A nanobody against the S-Ena type endospore appendage

The starting design is a 114-residue nanobody set against a threonine-rich face of the S-Ena type endospore appendage of Aneurinibacillus aneurinilyticus. All structures and binding outcomes here are computed, not measured.

Target sequence: MGCKDGMGFTCCPEKEFVQDKLCCDIRLTTTTATTVYILDSSIACAGLFASGMIKNCNTAVTDTLTVTFLRGTTTIRTITIPAGGCAAFTVSGFDTINVVAAAATPEAPAVGEICITPRYRIG

Starting nanobody: QVQLQESGGGLVQAGGSLRLSCAASGSSGIIAHMGWYRQAPGKQREFVAISISEVTLYAGSVKGRFTISRDNAKNTVYLQMNSLEPEDTAVYYCNVFWRRENYWGQGTQVTVSA

Modelled complex:
Amino acid sequence: MGCKDGMGFTCCPEKEFVQDKLCCDIRLTTTTATTVYILDSSIACAGLFASGMIKNCNTAVTDTLTVTFLRGTTTIRTITIPAGGCAAFTVSGFDTINVVAAAATPEAPAVGEICITPRYRIG
Amino acid sequence: QVQLQESGGGLVQAGGSLRLSCAASGSSGIIAHMGWYRQAPGKQREFVAISISEVTLYAGSVKGRFTISRDNAKNTVYLQMNSLEPEDTAVYYCNVFWRRENYWGQGTQVTVSA
Repeated sequence: MGCKDGMGFTCCPEKEFVQDKLCCDIRLTTTTATTVYILDSSIACAGLFASGMIKNCNTAVTDTLTVTFLRGTTTIRTITIPAGGCAAFTVSGFDTINVVAAAATPEAPAVGEICITPRYRIG
Repeated sequence: QVQLQESGGGLVQAGGSLRLSCAASGSSGIIAHMGWYRQAPGKQREFVAISISEVTLYAGSVKGRFTISRDNAKNTVYLQMNSLEPEDTAVYYCNVFWRRENYWGQGTQVTVSA
């Protein structure tokens, strides 16, 4: 099966893109919405899809993390992660991830981890 | 720029009820993150309740007594406060998240007398 004119394939007509895994600690000192991931829309024509996980490292059972994936101001998906839990995801069409902690102060911050492998097309 | 207008605060006796409203203007769409915080004298501002799209969260001290709700057509969030206790006395602030920024109202005083 070689390249054929009738199928419109040349080798590599579009660049496949892969971005290395990114991990960051989540440390929230307030319960207001906090942005933990941003993709500038000028970088990607077709938007973002990504796989990853978000871990809630809090210990008190009521200390949830609520994660929202946004495109601009539009909510794409919302996930609530219980204390000690982890949510793995594959989500497309977002440019922002926010986290809201159910409890957080400067003296007792909410803690967690986000790891994400974003993929976006160039061209 | 989002502007927030709170209303509904006042003085009430213990066991009573109040309903707070917060209307947001200046957004060009539905605001997904709308919530309530409070600050008692000499204390830090603390979380009370938030509505995130279809998800609601409550502080443990108010769960079962307070109910958050919203009207997306009016970009308005409400806090129904029942079974009020003197410990609920505080300035209550509306908070929204819009276009990667947090916005705050000026606050409305709630005072619960014994």

Numbering is sequential along each chain and follows no antibody scheme. The binder's His33 (CDR1), Ile50 and Ile52 (CDR2) and Phe97 (CDR3) cover target strands bearing Thr66, Thr68, Asn98 and Val100. Framework residues Tyr37, Phe47 and Trp104 meet the target loop at Thr31 and Thr32, while CDR3's Arg100 forms a salt bridge with target Asp95. Each trial modifies the incumbent, the best design so far.

The first trial, I52F, enlarges an isoleucine that rests on target Thr66 and Val100. Carrying I52F, the binder is predicted to bind far worse than the starting design. No reliable pose emerges, so it is only a guess that the ring is hard to accommodate in this setting.

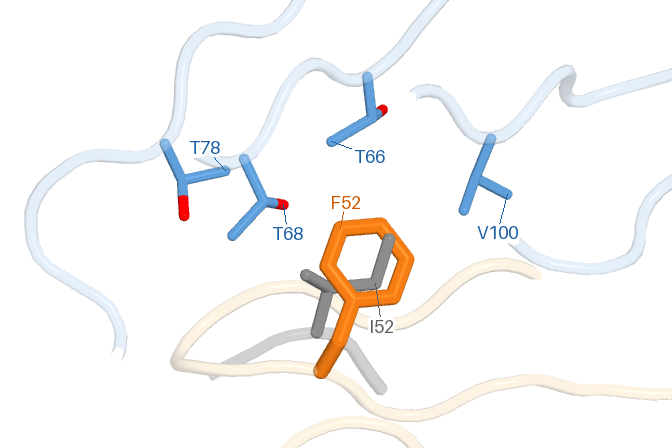
I52F beside target Thr66, Thr68, Thr78 and Val100, with the old side chain gray, the new one orange and target residues blue. Throughout, dashed lines are the polar contacts of just the one model drawn; the description keeps to bonds found in a majority of the models.

I30N places a polar amide in CDR1, where isoleucine grazes target Thr73. In this variant, predicted recognition improves, and it becomes the incumbent. Asn30 also only grazes Thr73, but binder His33 now meets target Asn98, and binder Arg100 hydrogen-bonds to the backbone of target Leu39. The benefit may be indirect, arising from how the loops settle.

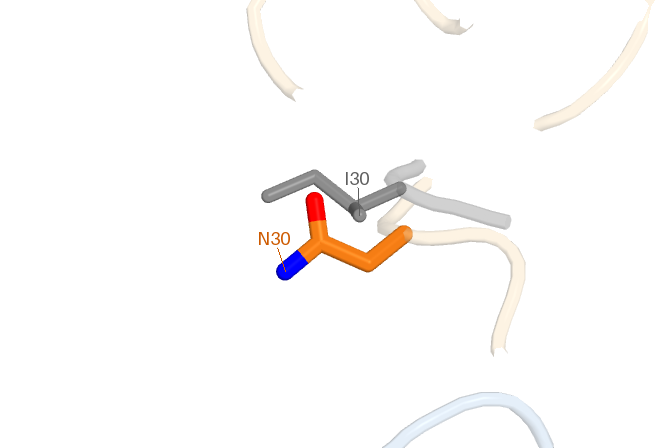
I30N, with no target residue near enough to be drawn.

S28I/S53G replaces two lightly engaged serines, Ser28 near target Thr73 and Ser53 near target Thr75 and Thr78. Per the model, the pair probably lowers affinity sharply. The complex has no dependable arrangement, and neither substitution can be blamed alone.

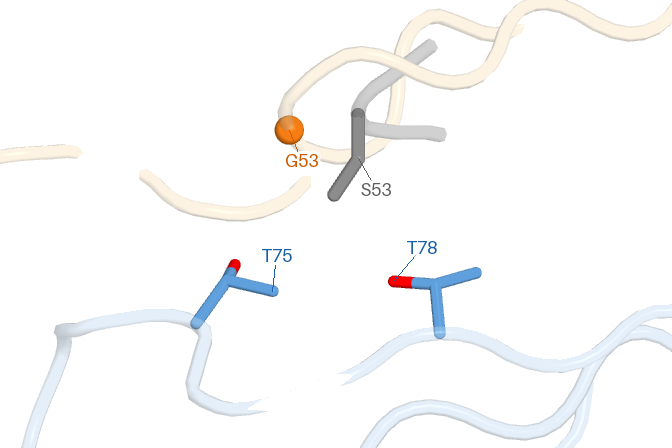
S53G beside target Thr75 and Thr78.

F97K puts lysine in place of a ring lying against target Ala33, Leu70 and Asn98. The computed verdict is far worse binding. The variant cannot be placed with confidence, plausibly because a charge is costly to bury on this uncharged patch.

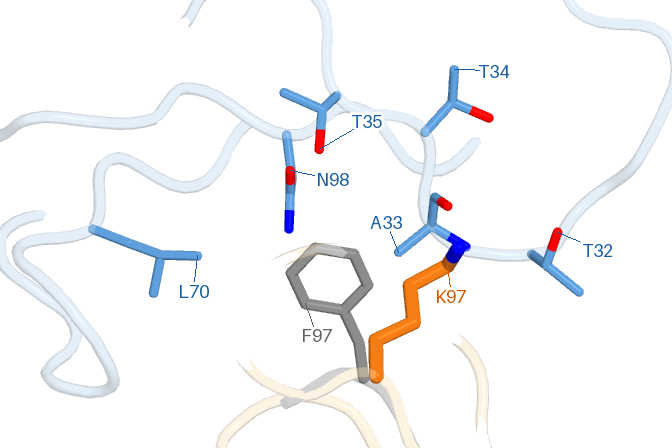
F97K laid onto the earlier design's pose, near target Ala33, Thr34, Leu70 and Asn98.

S53Y introduces a large aromatic where serine skims target Thr75 and Thr78. The variant is expected to bind much less strongly. Its contacts are uncertain, though the site may simply lack room for tyrosine.

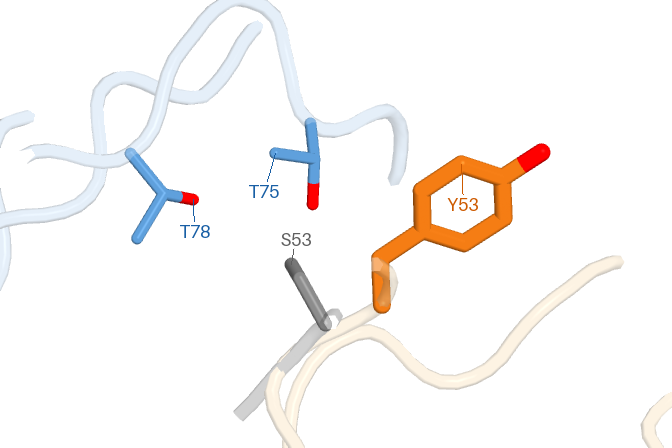
S53Y beside target Thr75 and Thr78.

W98R exchanges the CDR3 tryptophan resting on target Thr73 for arginine. Carrying it, the binder is modelled to bind far worse than the incumbent. No trustworthy pose results; a flexible, charged chain is probably a poor substitute for the broad indole over threonine.

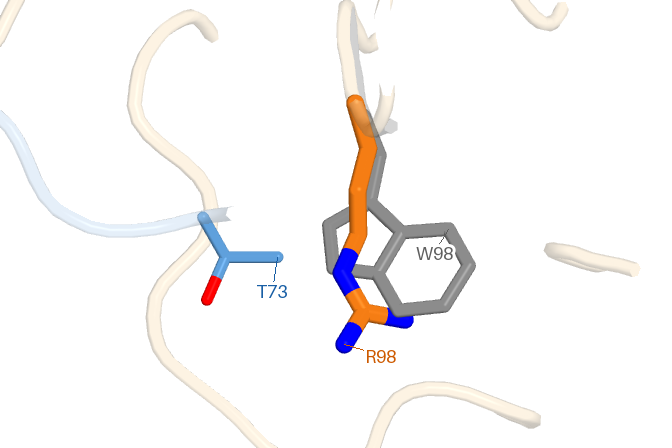
W98R beside target Thr73.

N30S/H33Y/L57T alters three binder sites. Asn30 grazes target Thr73, His33 lies against target Ala33, Thr68 and Asn98, and Leu57 brushes target Thr64, Thr66, Val100 and Ala102. In this variant, predicted recognition is far poorer. Ser30 has no steady partner, yet Tyr33 reaches target Leu70 and Val100 and hydrogen-bonds to Thr68 and Asn98, while Thr57 bonds to target Thr66. Binder Arg100 loses its salt bridge and its bonds to the target backbone. The new hydrogen bonds may not repay these losses and the cost of displacing water, but no single cause is isolated.

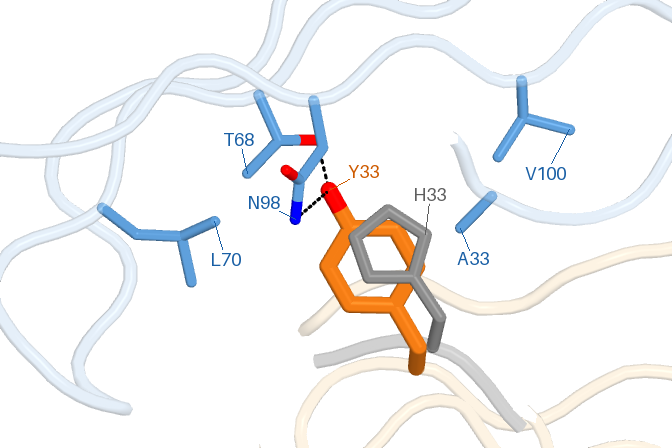
H33Y among target Ala33, Thr68, Leu70, Asn98 and Val100.

R99Y replaces a CDR3 arginine that leans on target Thr73. Per the model, it probably boosts affinity, and it joins I30N in the incumbent. Tyr99 covers target Gly72 as well as Thr73, although binder Arg100 gives up hydrogen bonds to target Thr96 and the Asp95 backbone. A flat ring likely suits the exposed backbone at glycine.

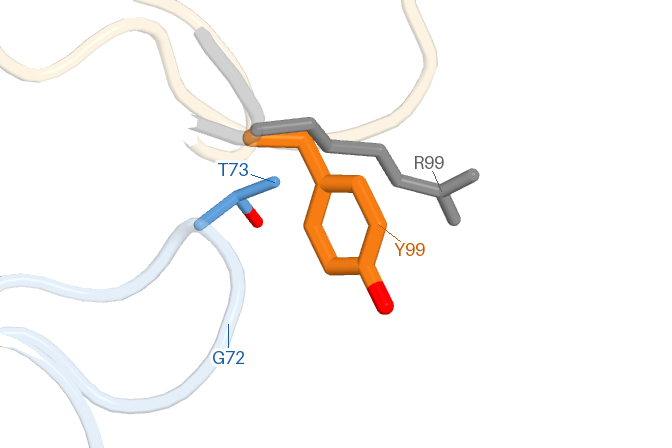
R99Y beside target Gly72 and Thr73.

I52F returns on this new background, where isoleucine still touches target Thr66 and Val100. The prediction is weaker binding. The ring keeps those partners and adds target Thr78. Despite some gains elsewhere, binder Ile50 leaves target Val100, binder His33 leaves target Ala33, and binder Tyr37 loses its bond to the target's Thr32 backbone. The extra bulk seems to shift the binder's seating.

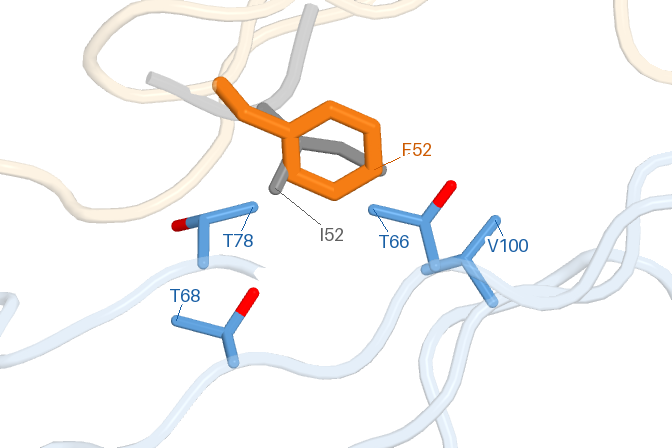
I52F beside target Thr66, Thr68, Thr78 and Val100.

A32V enlarges a CDR1 alanine that just reaches target Leu70 and Thr75. The variant is expected to bind less strongly. Valine additionally brushes target Thr68 and Thr73 without settling firmly, while binder Ser53 loses its hydrogen bond to target Thr75 and binder Phe97 parts from target Leu70. Here valine may displace its neighbours for little return.

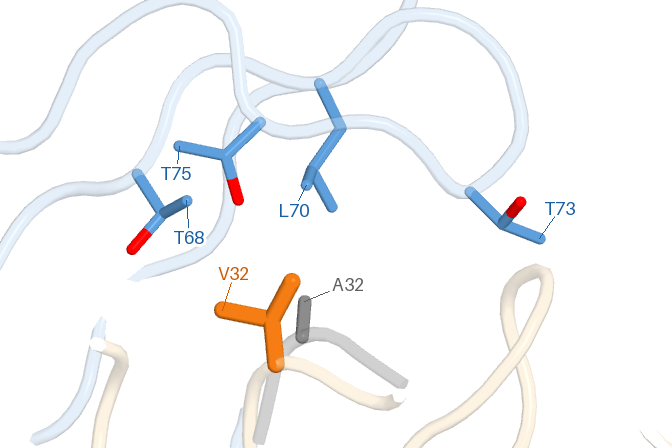
A32V among target Thr68, Leu70, Thr73 and Thr75.

A32V/I52F enlarges both the alanine near target Leu70 and Thr75 and the isoleucine on target Thr66 and Val100. Carrying both, the binder is predicted to bind far worse. No credible pose is found, and neither substitution appears to compensate for the other.

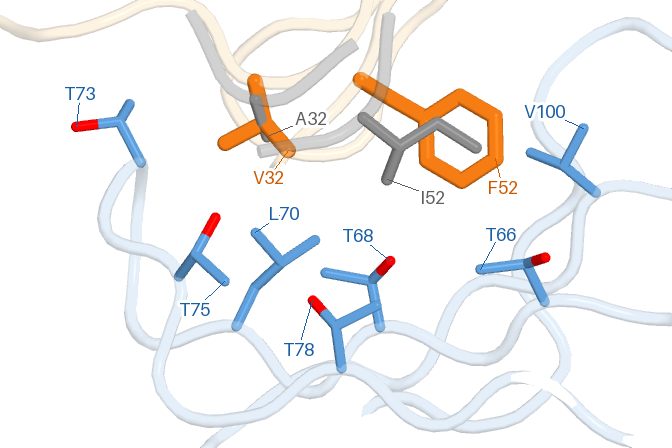
A32V and I52F with target Thr66, Thr68, Leu70, Thr75 and Val100.

A32V/H33F/R100G changes that same alanine, the histidine on target Ala33, Thr68 and Asn98, and the arginine paired with target Asp95. In this variant, modelled recognition improves, and all three substitutions enter the incumbent. Val32 now sits against target Leu70, and Phe33 adds target Val100 to the histidine's partners. Gly100 merely skims target Thr35, so the salt bridge is gone. A more continuous nonpolar surface may outweigh that loss, but the credit belongs to the combination.

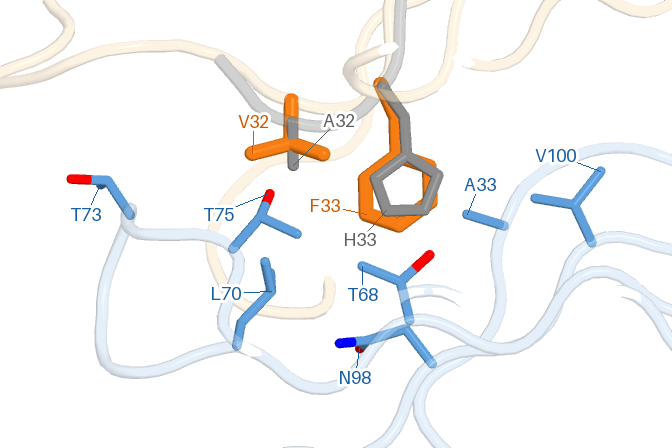
H33F and A32V with target Ala33, Thr68, Leu70, Asn98 and Val100.

V55K/L57F alters two CDR2 residues in light contact, Val55 with target Thr66 and Thr78, and Leu57 with target Thr66, Val100 and Ala102. Per the model, the pair probably lowers affinity greatly. Lys55 settles on target Thr78 and Phe57 on target Thr66, but binder Tyr37 loses hydrogen bonds to target Thr31 and Thr32, and binder Tyr99 leaves target Gly72. Bulk at this edge may tilt the binder away from its other footholds.

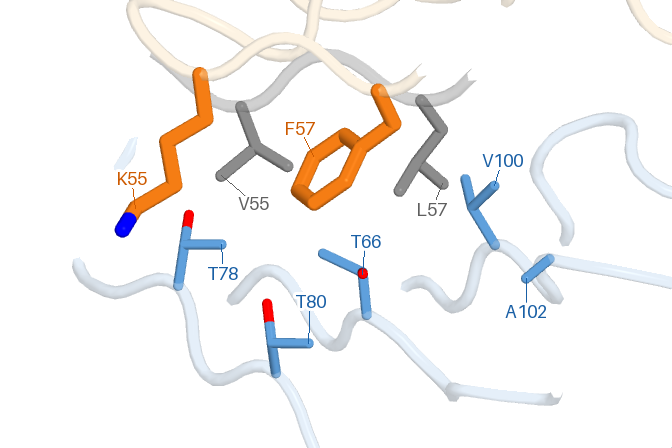
V55K and L57F with target Thr66, Thr78, Val100 and Ala102.

I52F/F97M adds a ring where isoleucine meets target Thr66 and Val100, and removes one from against target Ala33, Thr34 and Asn98. The computed verdict is better binding, and both substitutions are kept. Phe52 retains the isoleucine's partners, whereas Met97 holds only target Ala33. Binder Phe33 trades target Thr68 for Leu70, binder Val32 gains target Thr73, and binder Gln44 bonds to target Glu107. Flexible methionine may let the interface accommodate Phe52, though the previously adopted A32V/H33F/R100G could also explain why the ring is now accepted.

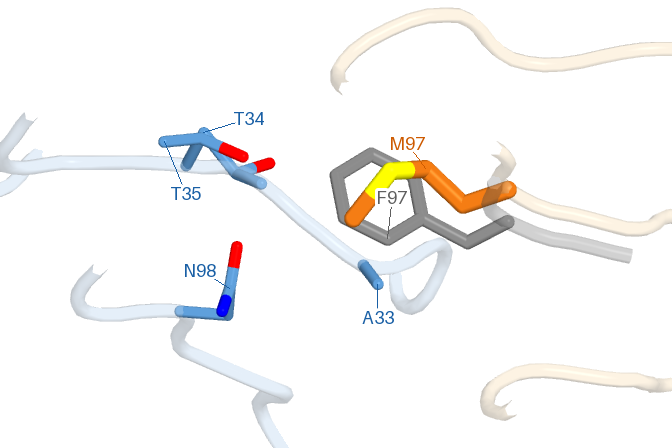
F97M beside target Ala33, Thr34, Thr35 and Asn98.

F33V shrinks the side chain spanning target Ala33, Leu70, Asn98 and Val100. The variant is expected to bind much less strongly. Its placement is unresolved, but valine is probably too short to bridge these residues.

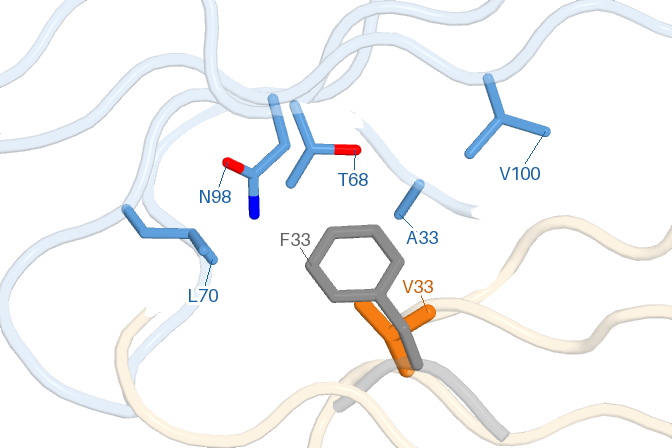
F33V among target Ala33, Thr68, Leu70, Asn98 and Val100.

S53G removes a side chain that touches and hydrogen-bonds to target Thr75. Carrying it, the binder is predicted to bind about as well as the incumbent, which stays. Glycine only grazes Thr75, while binder Phe33 regains target Thr68 and binder Leu57 leaves target Ala102. The hydrogen bond appears dispensable, so the earlier S28I/S53G result may reflect S28I or the different background.

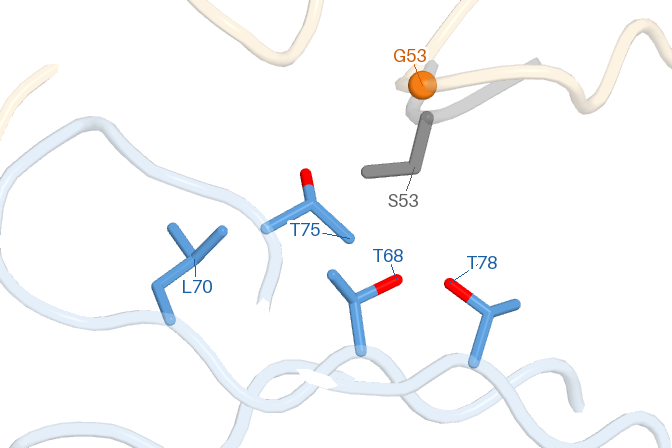
S53G with target Thr68, Leu70, Thr75 and Thr78.

The best design overall carries I30N/A32V/H33F/I52F/F97M/R99Y/R100G. It has a confidently modelled interface and is predicted to bind far better than the starting design.

Final nanobody: QVQLQESGGGLVQAGGSLRLSCAASGSSGNIVFMGWYRQAPGKQREFVAISFSEVTLYAGSVKGRFTISRDNAKNTVYLQMNSLEPEDTAVYYCNVMWYGENYWGQGTQVTVSA

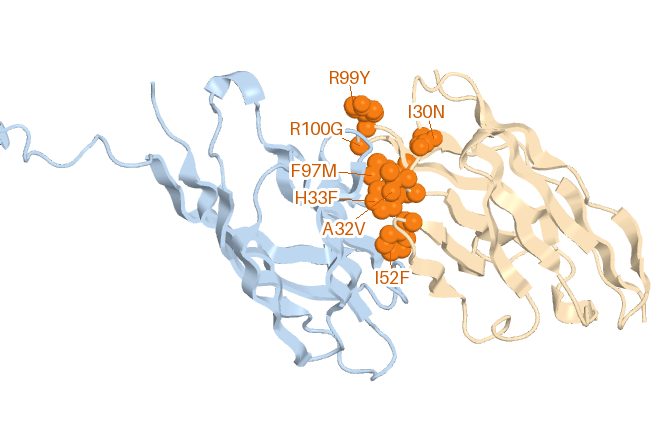
The final complex, with the target pale blue, the binder pale orange and side chains that differ from the start as orange spheres.

For this target, the predictions favor a largely nonpolar centre, with binder Val32, Phe33, Ile50, Phe52 and Met97 covering target Ala33, Thr66, Leu70, Asn98 and Val100. Their sizes need to be matched as a set, since Val32 and Phe52 each fare worse when introduced alone. Aromatics at binder positions 98 and 99 suit the target's Thr73 loop, asparagine is preferred to isoleucine at 30, and a small residue suits 53. Framework Tyr37, Phe47 and Trp104 hold the target loop at Thr31 and Thr32, while the salt bridge to target Asp95 is not required. The predictions disfavor positive charge at binder positions 97 and 98, a short side chain at 33, and added bulk at 53 or at 55 and 57 together.